Designing an antibody Fv against TrmO

Our target is TrmO, the tRNA (N6-threonylcarbamoyladenosine(37)-N6)-methyltransferase from Alphaproteobacteria. The site is a patch of strands and neighboring loops, with hydrophobic side chains set among charged ones.

Here is the target: MAHPDDPLRPGELRLSPDPGSRNDATLAFIGRIRSAWSPEDCPKNIAEARARATPARLEIDAPYRPALTGLAPGDALILLYWTGRARRDLAIQSPRHKPAPTGTFALRSPARPNPIALGVVRLLSVDQATGLLGIDATDAFDGTPLLDIKPFLPGVDIPPG

And here is the starting Fv: VH: EVQLVESGGGLVQPGGSLRLSCAASGYTLIGNPANWVRQAPGKGLEWVGRIILQVDMIQYSGKFKGRFTISADTSKNTAYLQMNSLRAEDTAVYYCARGELELGFALDVWGQGTLVTVSS VL: DIQMTQSPSSLSASVGDRVTITCRSSQSLLSVNGNNSLEWYQQKPGKAPKLLIYKASTLQSGVPSRFSGSGSGTDFTLTISSLQPEDFATYYCFQSFSSPNTFGQGTKVEIK

Folding the sequences together gives this model.
Amino acid sequence: MAHPDDPLRPGELRLSPDPGSRNDATLAFIGRIRSAWSPEDCPKNIAEARARATPARLEIDAPYRPALTGLAPGDALILLYWTGRARRDLAIQSPRHKPAPTGTFALRSPARPNPIALGVVRLLSVDQATGLLGIDATDAFDGTPLLDIKPFLPGVDIPPG
Amino acid sequence: EVQLVESGGGLVQPGGSLRLSCAASGYTLIGNPANWVRQAPGKGLEWVGRIILQVDMIQYSGKFKGRFTISADTSKNTAYLQMNSLRAEDTAVYYCARGELELGFALDVWGQGTLVTVSS
Amino acid sequence: DIQMTQSPSSLSASVGDRVTITCRSSQSLLSVNGNNSLEWYQQKPGKAPKLLIYKASTLQSGVPSRFSGSGSGTDFTLTISSLQPEDFATYYCFQSFSSPNTFGQGTKVEIK
Repeated sequence: MAHPDDPLRPGELRLSPDPGSRNDATLAFIGRIRSAWSPEDCPKNIAEARARATPARLEIDAPYRPALTGLAPGDALILLYWTGRARRDLAIQSPRHKPAPTGTFALRSPARPNPIALGVVRLLSVDQATGLLGIDATDAFDGTPLLDIKPFLPGVDIPPG
Repeated sequence: EVQLVESGGGLVQPGGSLRLSCAASGYTLIGNPANWVRQAPGKGLEWVGRIILQVDMIQYSGKFKGRFTISADTSKNTAYLQMNSLRAEDTAVYYCARGELELGFALDVWGQGTLVTVSS
Repeated sequence: DIQMTQSPSSLSASVGDRVTITCRSSQSLLSVNGNNSLEWYQQKPGKAPKLLIYKASTLQSGVPSRFSGSGSGTDFTLTISSLQPEDFATYYCFQSFSSPNTFGQGTKVEIK
């Protein structure tokens, strides 16, 4: 994971001014992700996280718990969460696992102008009163702030053809 | 083949305790929530609760909260129902049942049940 | 909690009859993904219940096609198109939408 203090790798392009210094909008975190993951022990993506079969949960803060109405076990959900520990100032990155410099928007890297991550999960349980939701997997570190939950709708979210 | 076998039922006095077991074979409990359902003689079915090991969550009907505890031992592939402060109205056949994710956690496999009789 | 009300509580029917059992929930069982979290179970005396229908209308593997489920939201129906001798049993609806999960009170189908 690239940090703001790291020197540029060959082929990388820095954004100026740093997008992280802008105030175009504000966010309200609605809760957090609970997982077994840390920077020292994490899967590279959600598919690997599923293979490890470790518990994953969402904790929803009390004001937002009424917004869980209508969710049921078995639903597919889109999660949006904040990975704001990574640098935000690279337009082109040279990931160690890629053969050539690649534009940030052609990557799923946490290092991006707005570090909004997306995961599609299966809901396994809902406790609306406590705001505790069981999900099938996450690649997020424990305590990662949650931004939003949306239903995954195949007829809308899967492009035709 | 997929099977669930309950055990541990019997006669117990009011105020007593009993622990029921649900041994699963042919699949693992981790990915398939274990549910407890009971049926008093001549009465309908009543959901007691479940354990969802995949996410370390346990859910109960409010009727039993505080008296009944669900747990599991993954090394034995067995779920448990600990029943305390038993009352005559807890007399029932107790079933365990598998909730299957692809079926929306419908209860697709059931044990044959174990009878608990609470009588002085 | 979601209350589940079945109607009728019992019925008498002959082999070959069409049988209809209704189930009403106190809240919608329709999830945001478009599935109704409603199941139907059959129970014969002295036996464990058996899953017939899940997601309101999907037939469980191995269940005869004379069984069907319909409905959405709060109103659901189990239909047996031509009653067979082995279908005399008690039928329960069950909501798997919200904890605590709840059964209907049951409908006993008896030989006329």

Numbering runs sequentially along each chain. Binder residues carry VH or VL, and residues without a chain label are the target's. Every structure and outcome here is a computed prediction, with nothing measured in a lab.

At the outset, CDR-H2 lies against Pro55 and the strands bearing Leu124 and Gly134, CDR-H3 reaches Pro73 and Leu124, and VL covers the stretch from Gly70 to Ala76. We compare each variant with the current lead, meaning the best design so far.

1. In the VH F105D variant, the binder's predicted hold on the target is stronger. This CDR-H3 phenylalanine rests against Pro73 and Leu124, whereas aspartate hardly reaches either. Meanwhile, VH Leu101 settles onto Pro73 and Gly74, so removing the ring may give that neighbor room to fit. This becomes the current lead.

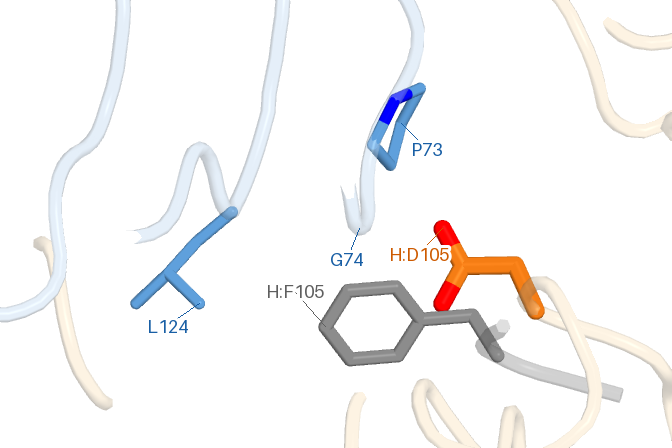
VH F105D, with the old side chain in gray, the new one in orange, and target residues Pro73, Gly74 and Leu124 in blue. Only one of the repeated predictions is pictured each time, with dashes for its possible hydrogen bonds; some don't hold up in repeat predictions, and the text doesn't count them.

2. When VH Q54R is modeled, the complex is stabilized. In CDR-H2, arginine keeps glutamine's contact with Leu124 and extends to Asp136, hydrogen-bonding to its backbone. Nearby, VH Asp56 gains a salt bridge with Arg57. A long, positive hydrogen-bond donor seems to suit this spot, and we keep it.

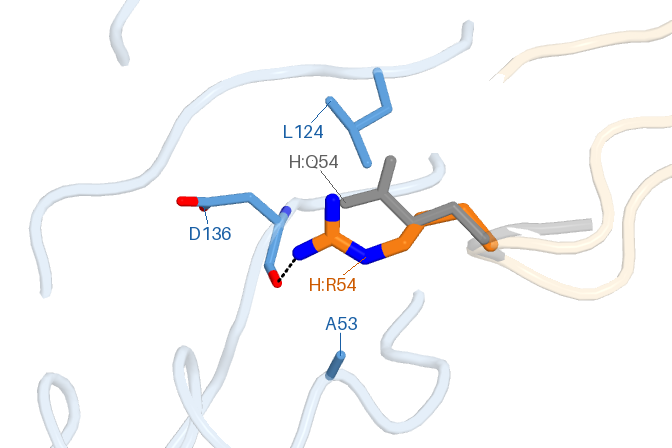
VH Q54R beside target residues Ala53, Leu124 and Asp136.

3. The way I see it, VH V55A+D56L with VL S31A+V32L is a large loss for predicted binding. In CDR-H2, the backbone hydrogen bond and salt bridge to Arg57 go, along with the valine's contact with Leu124. In CDR-L1, alanine cannot supply serine's hydrogen bond to Asp75, and leucine keeps Pro151 but leaves Leu71 and Asp75. VL Asn33 also loses its bonds to the target backbone. With both loops disturbed, we cannot blame any single substitution.

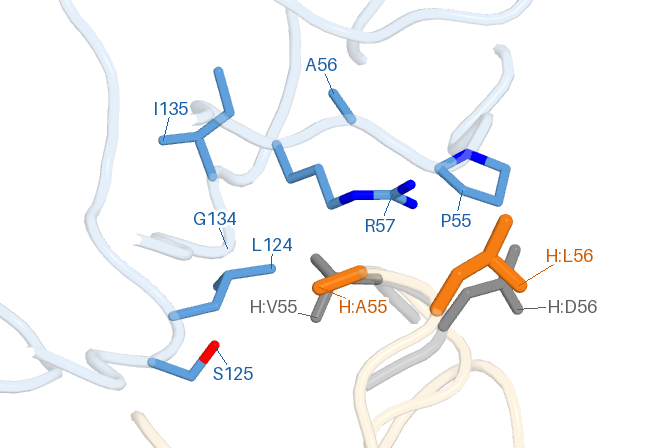
VH V55A+D56L with target residues including Pro55, Arg57, Leu124 and Gly134.

4. VL S31V+N33K+S96H+S99T leaves the predicted hold far looser than the current lead's. In the lead, VL Ser31 hydrogen-bonds to Asp75 and VL Asn33 to the backbone of Ala76 and Phe152, while the CDR-L3 serines only graze Pro73 and Val126. Losing those CDR-L1 bonds is a plausible cause, but the variant cannot be placed reliably on the target, so its contacts are unknown.

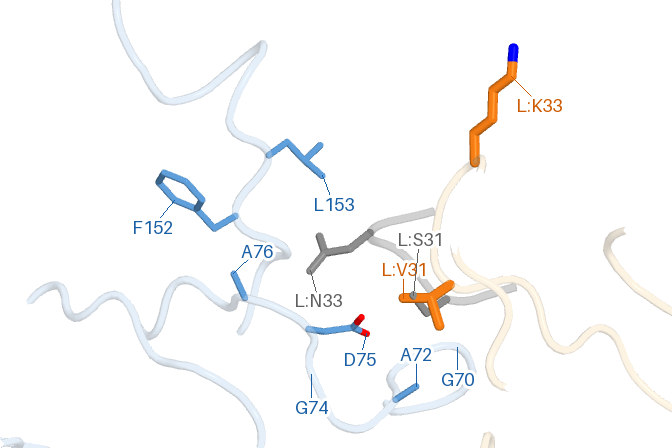
VL S31V+N33K laid onto the earlier design's pose, near target residues Asp75, Ala76 and Phe152.

5. For the binder carrying VH R54G, association is predicted to be disfavored relative to the current lead. Glycine gives up Leu124 and Asp136 and merely brushes Pro55. The neighbors rearrange: VH Ile30 and VH Val55 meet Pro55 in place of VH Asp56, and VH Ile52 meets Ser125. Apparently that does not make up for the arginine.

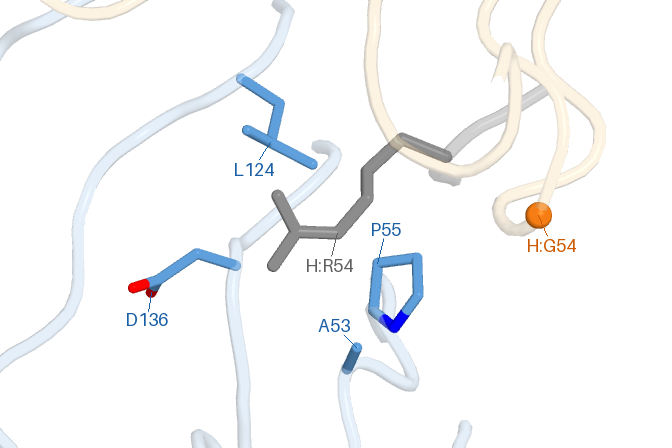
VH R54G with target residues Ala53, Pro55, Leu124 and Asp136.

6. In the variant combining VH R54Q+L101P with VL S37K+S96L, the modeled hold is weaker. Glutamine loses Asp136, proline abandons the leucine's patch of Pro73, Gly74 and Leu124, and CDR-H2's bonds to Arg57 disappear. VL Lys37 does gain a hydrogen bond to the Pro73 backbone, while VL Leu96 stays peripheral. The VH losses probably outweigh that gain, though the substitutions are not separated here.

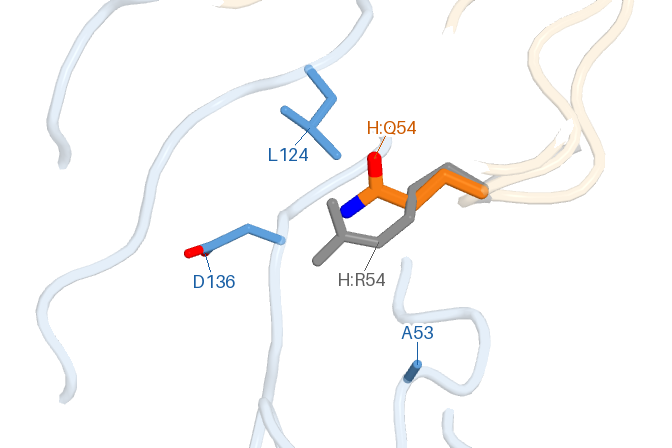
VH R54Q with target residues Ala53, Leu124 and Asp136.

7. When VL S99I is modeled, the complex is more stable. This CDR-L3 serine only skims Val126, whereas isoleucine lies against Asp127. The larger side chain probably adds contact surface at the rim of the site. We carry it forward.

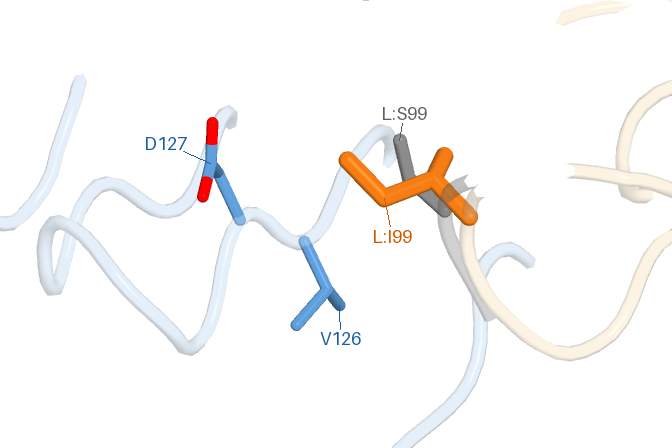
VL S99I next to target residues Val126 and Asp127.

8. As I read it, VH G31S+E100N+A106S with VL S37L is a gain for predicted binding. None of these VH positions has a lasting contact with the target before or after, and VL Leu37, in CDR-L1, just brushes Ala72 and Pro73. Elsewhere, VH Asp105 closes on Pro73 and VH Leu101 renews its contact with Gly74, while VL Val32 loses Leu71. The effect may be indirect, since the contacts do not clearly explain it. All four substitutions join the current lead.

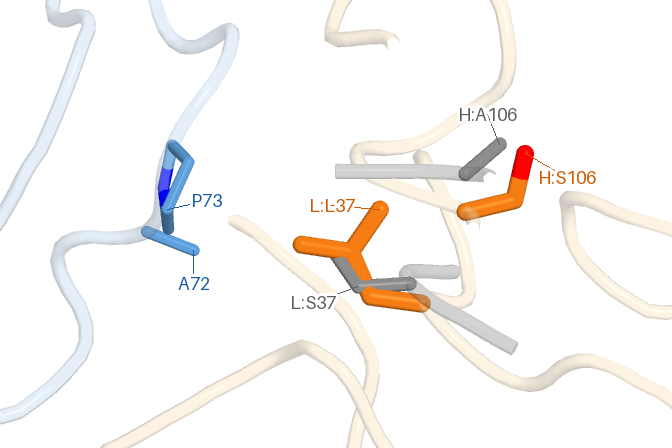
VL S37L and VH A106S with target residues Ala72 and Pro73.

9. VH V55D leaves the computed hold much looser. Valine sits against Leu124 and Gly134 while its backbone hydrogen-bonds to Arg57. Aspartate keeps Gly134 and finds a hydrogen bond to Ser125, but loses Leu124 and Arg57, and the VH Asp56 salt bridge breaks. I suspect that partly burying a charge here costs more than the new bond repays.

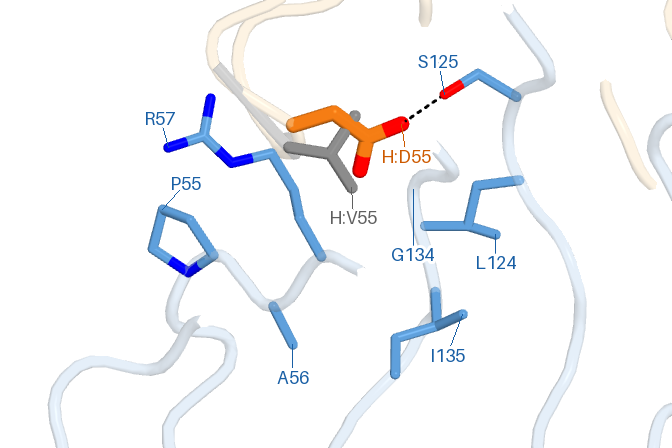
VH V55D among target residues including Arg57, Leu124, Ser125 and Gly134.

10. For the binder carrying VH R54E, modeled association is less favorable than for the current lead. By now the arginine hydrogen-bonds to the backbone of Ala53, Thr54 and Asp136. Glutamate retains only the packing against Leu124. Its side chain cannot donate to backbone carbonyls, and its charge may be unwelcome near Asp136.

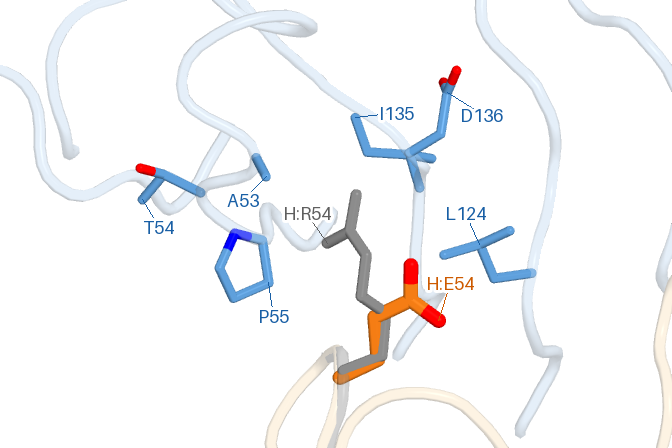
VH R54E with target residues including Ala53, Thr54, Leu124 and Asp136.

11. In the VH V55E variant, the predicted hold is far weaker. Glutamate preserves contact with Leu124 and Gly134 and adds a hydrogen bond to the Ile135 backbone. Yet the backbone bond to Arg57 goes, VH Asp56 loses Pro55 and its salt bridge, and VH Met57 leaves Ser125. Either acid at this position seems to unseat the surrounding loop.

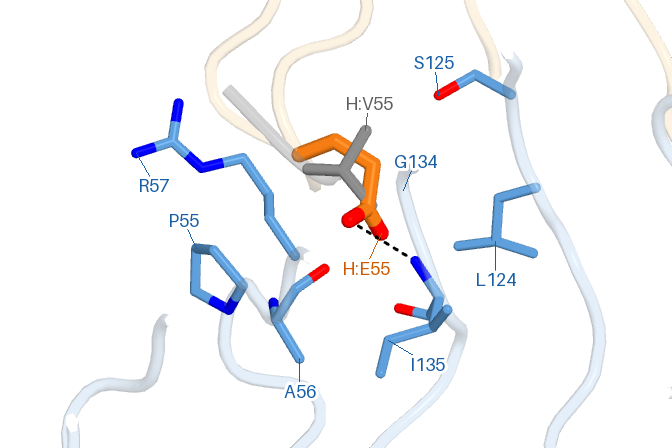
VH V55E among target residues including Arg57, Leu124, Gly134 and Ile135.

12. When VH L101F is modeled, the stability of the complex is essentially unaffected. Phenylalanine keeps Leu124 but drops leucine's contacts with Pro73 and Gly74. Perhaps the broader hydrophobic side chain compensates. With no clear gain, leucine stays.

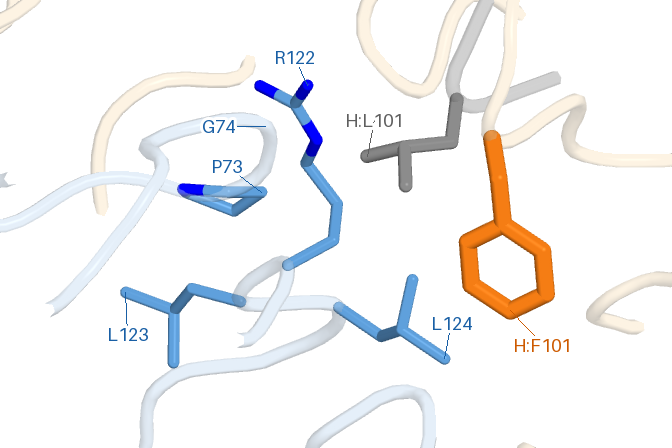
VH L101F with target residues including Pro73, Gly74 and Leu124.

13. To my eye, VH D105F with VL S31R+L37S+F97P is a major loss for predicted binding. The restored VH Phe105 covers Pro73, Gly74 and Leu124, and VL Arg31 makes a salt bridge with Asp75 and bonds to the Gly70 backbone. But VL Ser37 is out of contact, and VL Pro97 lacks the ring's packing against Gly70 and Ala72. The binder shifts on the target, and VH Asp56 loses Pro55 and Arg57. That displacement may matter more than the local gains.

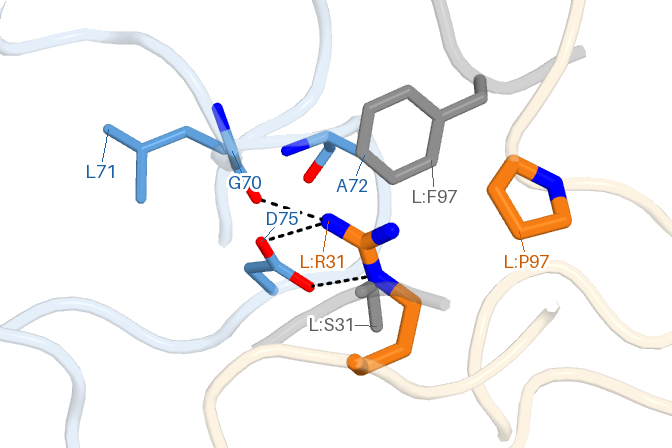
VL S31R+F97P with target residues Gly70, Leu71, Ala72 and Asp75.

14. VL L37Y leaves the expected hold looser than the current lead's. Where leucine hardly meets the target, tyrosine lies along Ala72 through Asp75 and hydrogen-bonds to Asp75, as VL Asn35 now does too. However, VH Leu101 loses Pro73 and Gly74, and VH Asp105 loses Pro73. The ring appears to compete with CDR-H3 for the same surface, so a residue can gain contacts while the design loses ground.

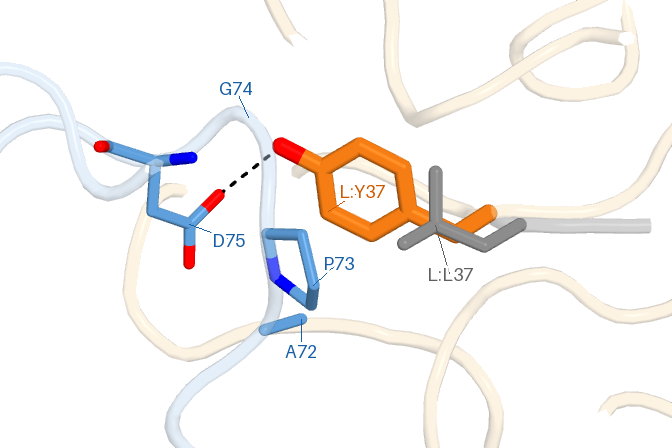
VL L37Y alongside target residues Ala72, Pro73, Gly74 and Asp75.

15. For the binder carrying VH V55T, predicted association is disfavored relative to the current lead. Threonine has nearly valine's shape, keeps its contacts with Arg57, Leu124 and Gly134, and adds a hydrogen bond to Ser125. Farther away, VH Asp105 loses Pro73. The contacts explain little, but the cost of stripping water from a polar group would fit both this result and those for the acids.

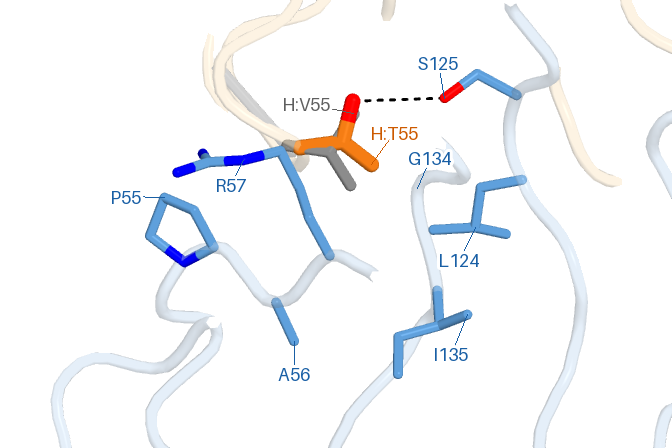
VH V55T among target residues including Arg57, Leu124, Ser125 and Gly134.

16. In the VL S31R variant, the computed hold is much weaker. You might expect arginine to pair with Asp75, as it does in variant 13, but here it rests on Ala72 and forfeits serine's hydrogen bond. VL Val32 also leaves Asp75, VH Asp105 leaves Pro73, and the VH Asp56 salt bridge breaks. Fit seems to count for more here than opposite charge.

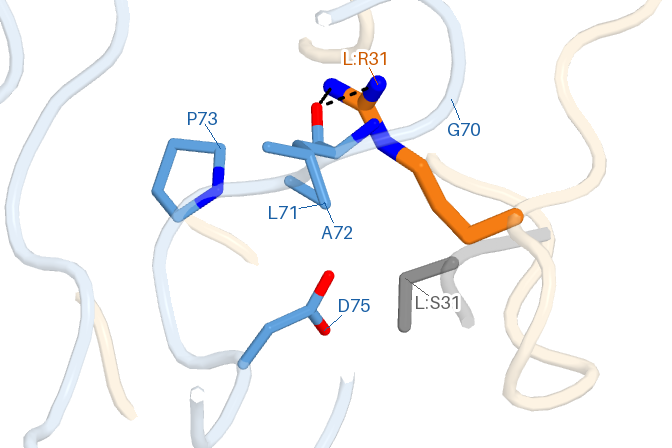
VL S31R with target residues including Ala72, Pro73 and Asp75.

The best design overall is variant 8, which is predicted to bind far better than the start, with a confidently modeled interface. It carries VH G31S+Q54R+E100N+F105D+A106S and VL S37L+S99I.

Here is its sequence: VH: EVQLVESGGGLVQPGGSLRLSCAASGYTLISNPANWVRQAPGKGLEWVGRIILRVDMIQYSGKFKGRFTISADTSKNTAYLQMNSLRAEDTAVYYCARGNLELGDSLDVWGQGTLVTVSS VL: DIQMTQSPSSLSASVGDRVTITCRSSQSLLSVNGNNLLEWYQQKPGKAPKLLIYKASTLQSGVPSRFSGSGSGTDFTLTISSLQPEDFATYYCFQSFSIPNTFGQGTKVEIK

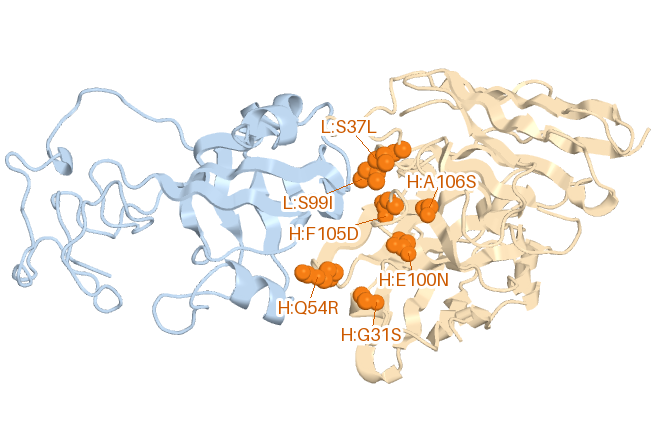
The whole final complex, with the target in pale blue, the binder in pale orange, and side chains that differ from the start as orange spheres.

So what does this target want? In CDR-H2, the predictions favor a long, positive donor, VH Arg54, reaching the backbone of Ala53, Thr54 and Asp136, and a compact nonpolar residue, VH Val55, against Leu124 and Gly134. Beside them, VH Asp56 pairs with Arg57, a bridge missing from many of the poorer variants. In CDR-H3, they favor a hydrophobic side chain on Leu124 at VH 101, either leucine or phenylalanine, and aspartate over phenylalanine at VH 105.

On the VL side, they favor small, polar VL Ser31 facing Asp75 and the larger VL Ile99 against Asp127. The best design also keeps VL Val32, VL Asn33 and VL Phe97, though none is tested alone. The things to avoid are acidic or hydroxyl-bearing replacements at VH 55, glycine or glutamate at VH 54, arginine at VL 31 and tyrosine at VL 37. Several of those make new hydrogen bonds and still weaken predicted binding, so judge each new contact by what the rest of the interface gives up for it.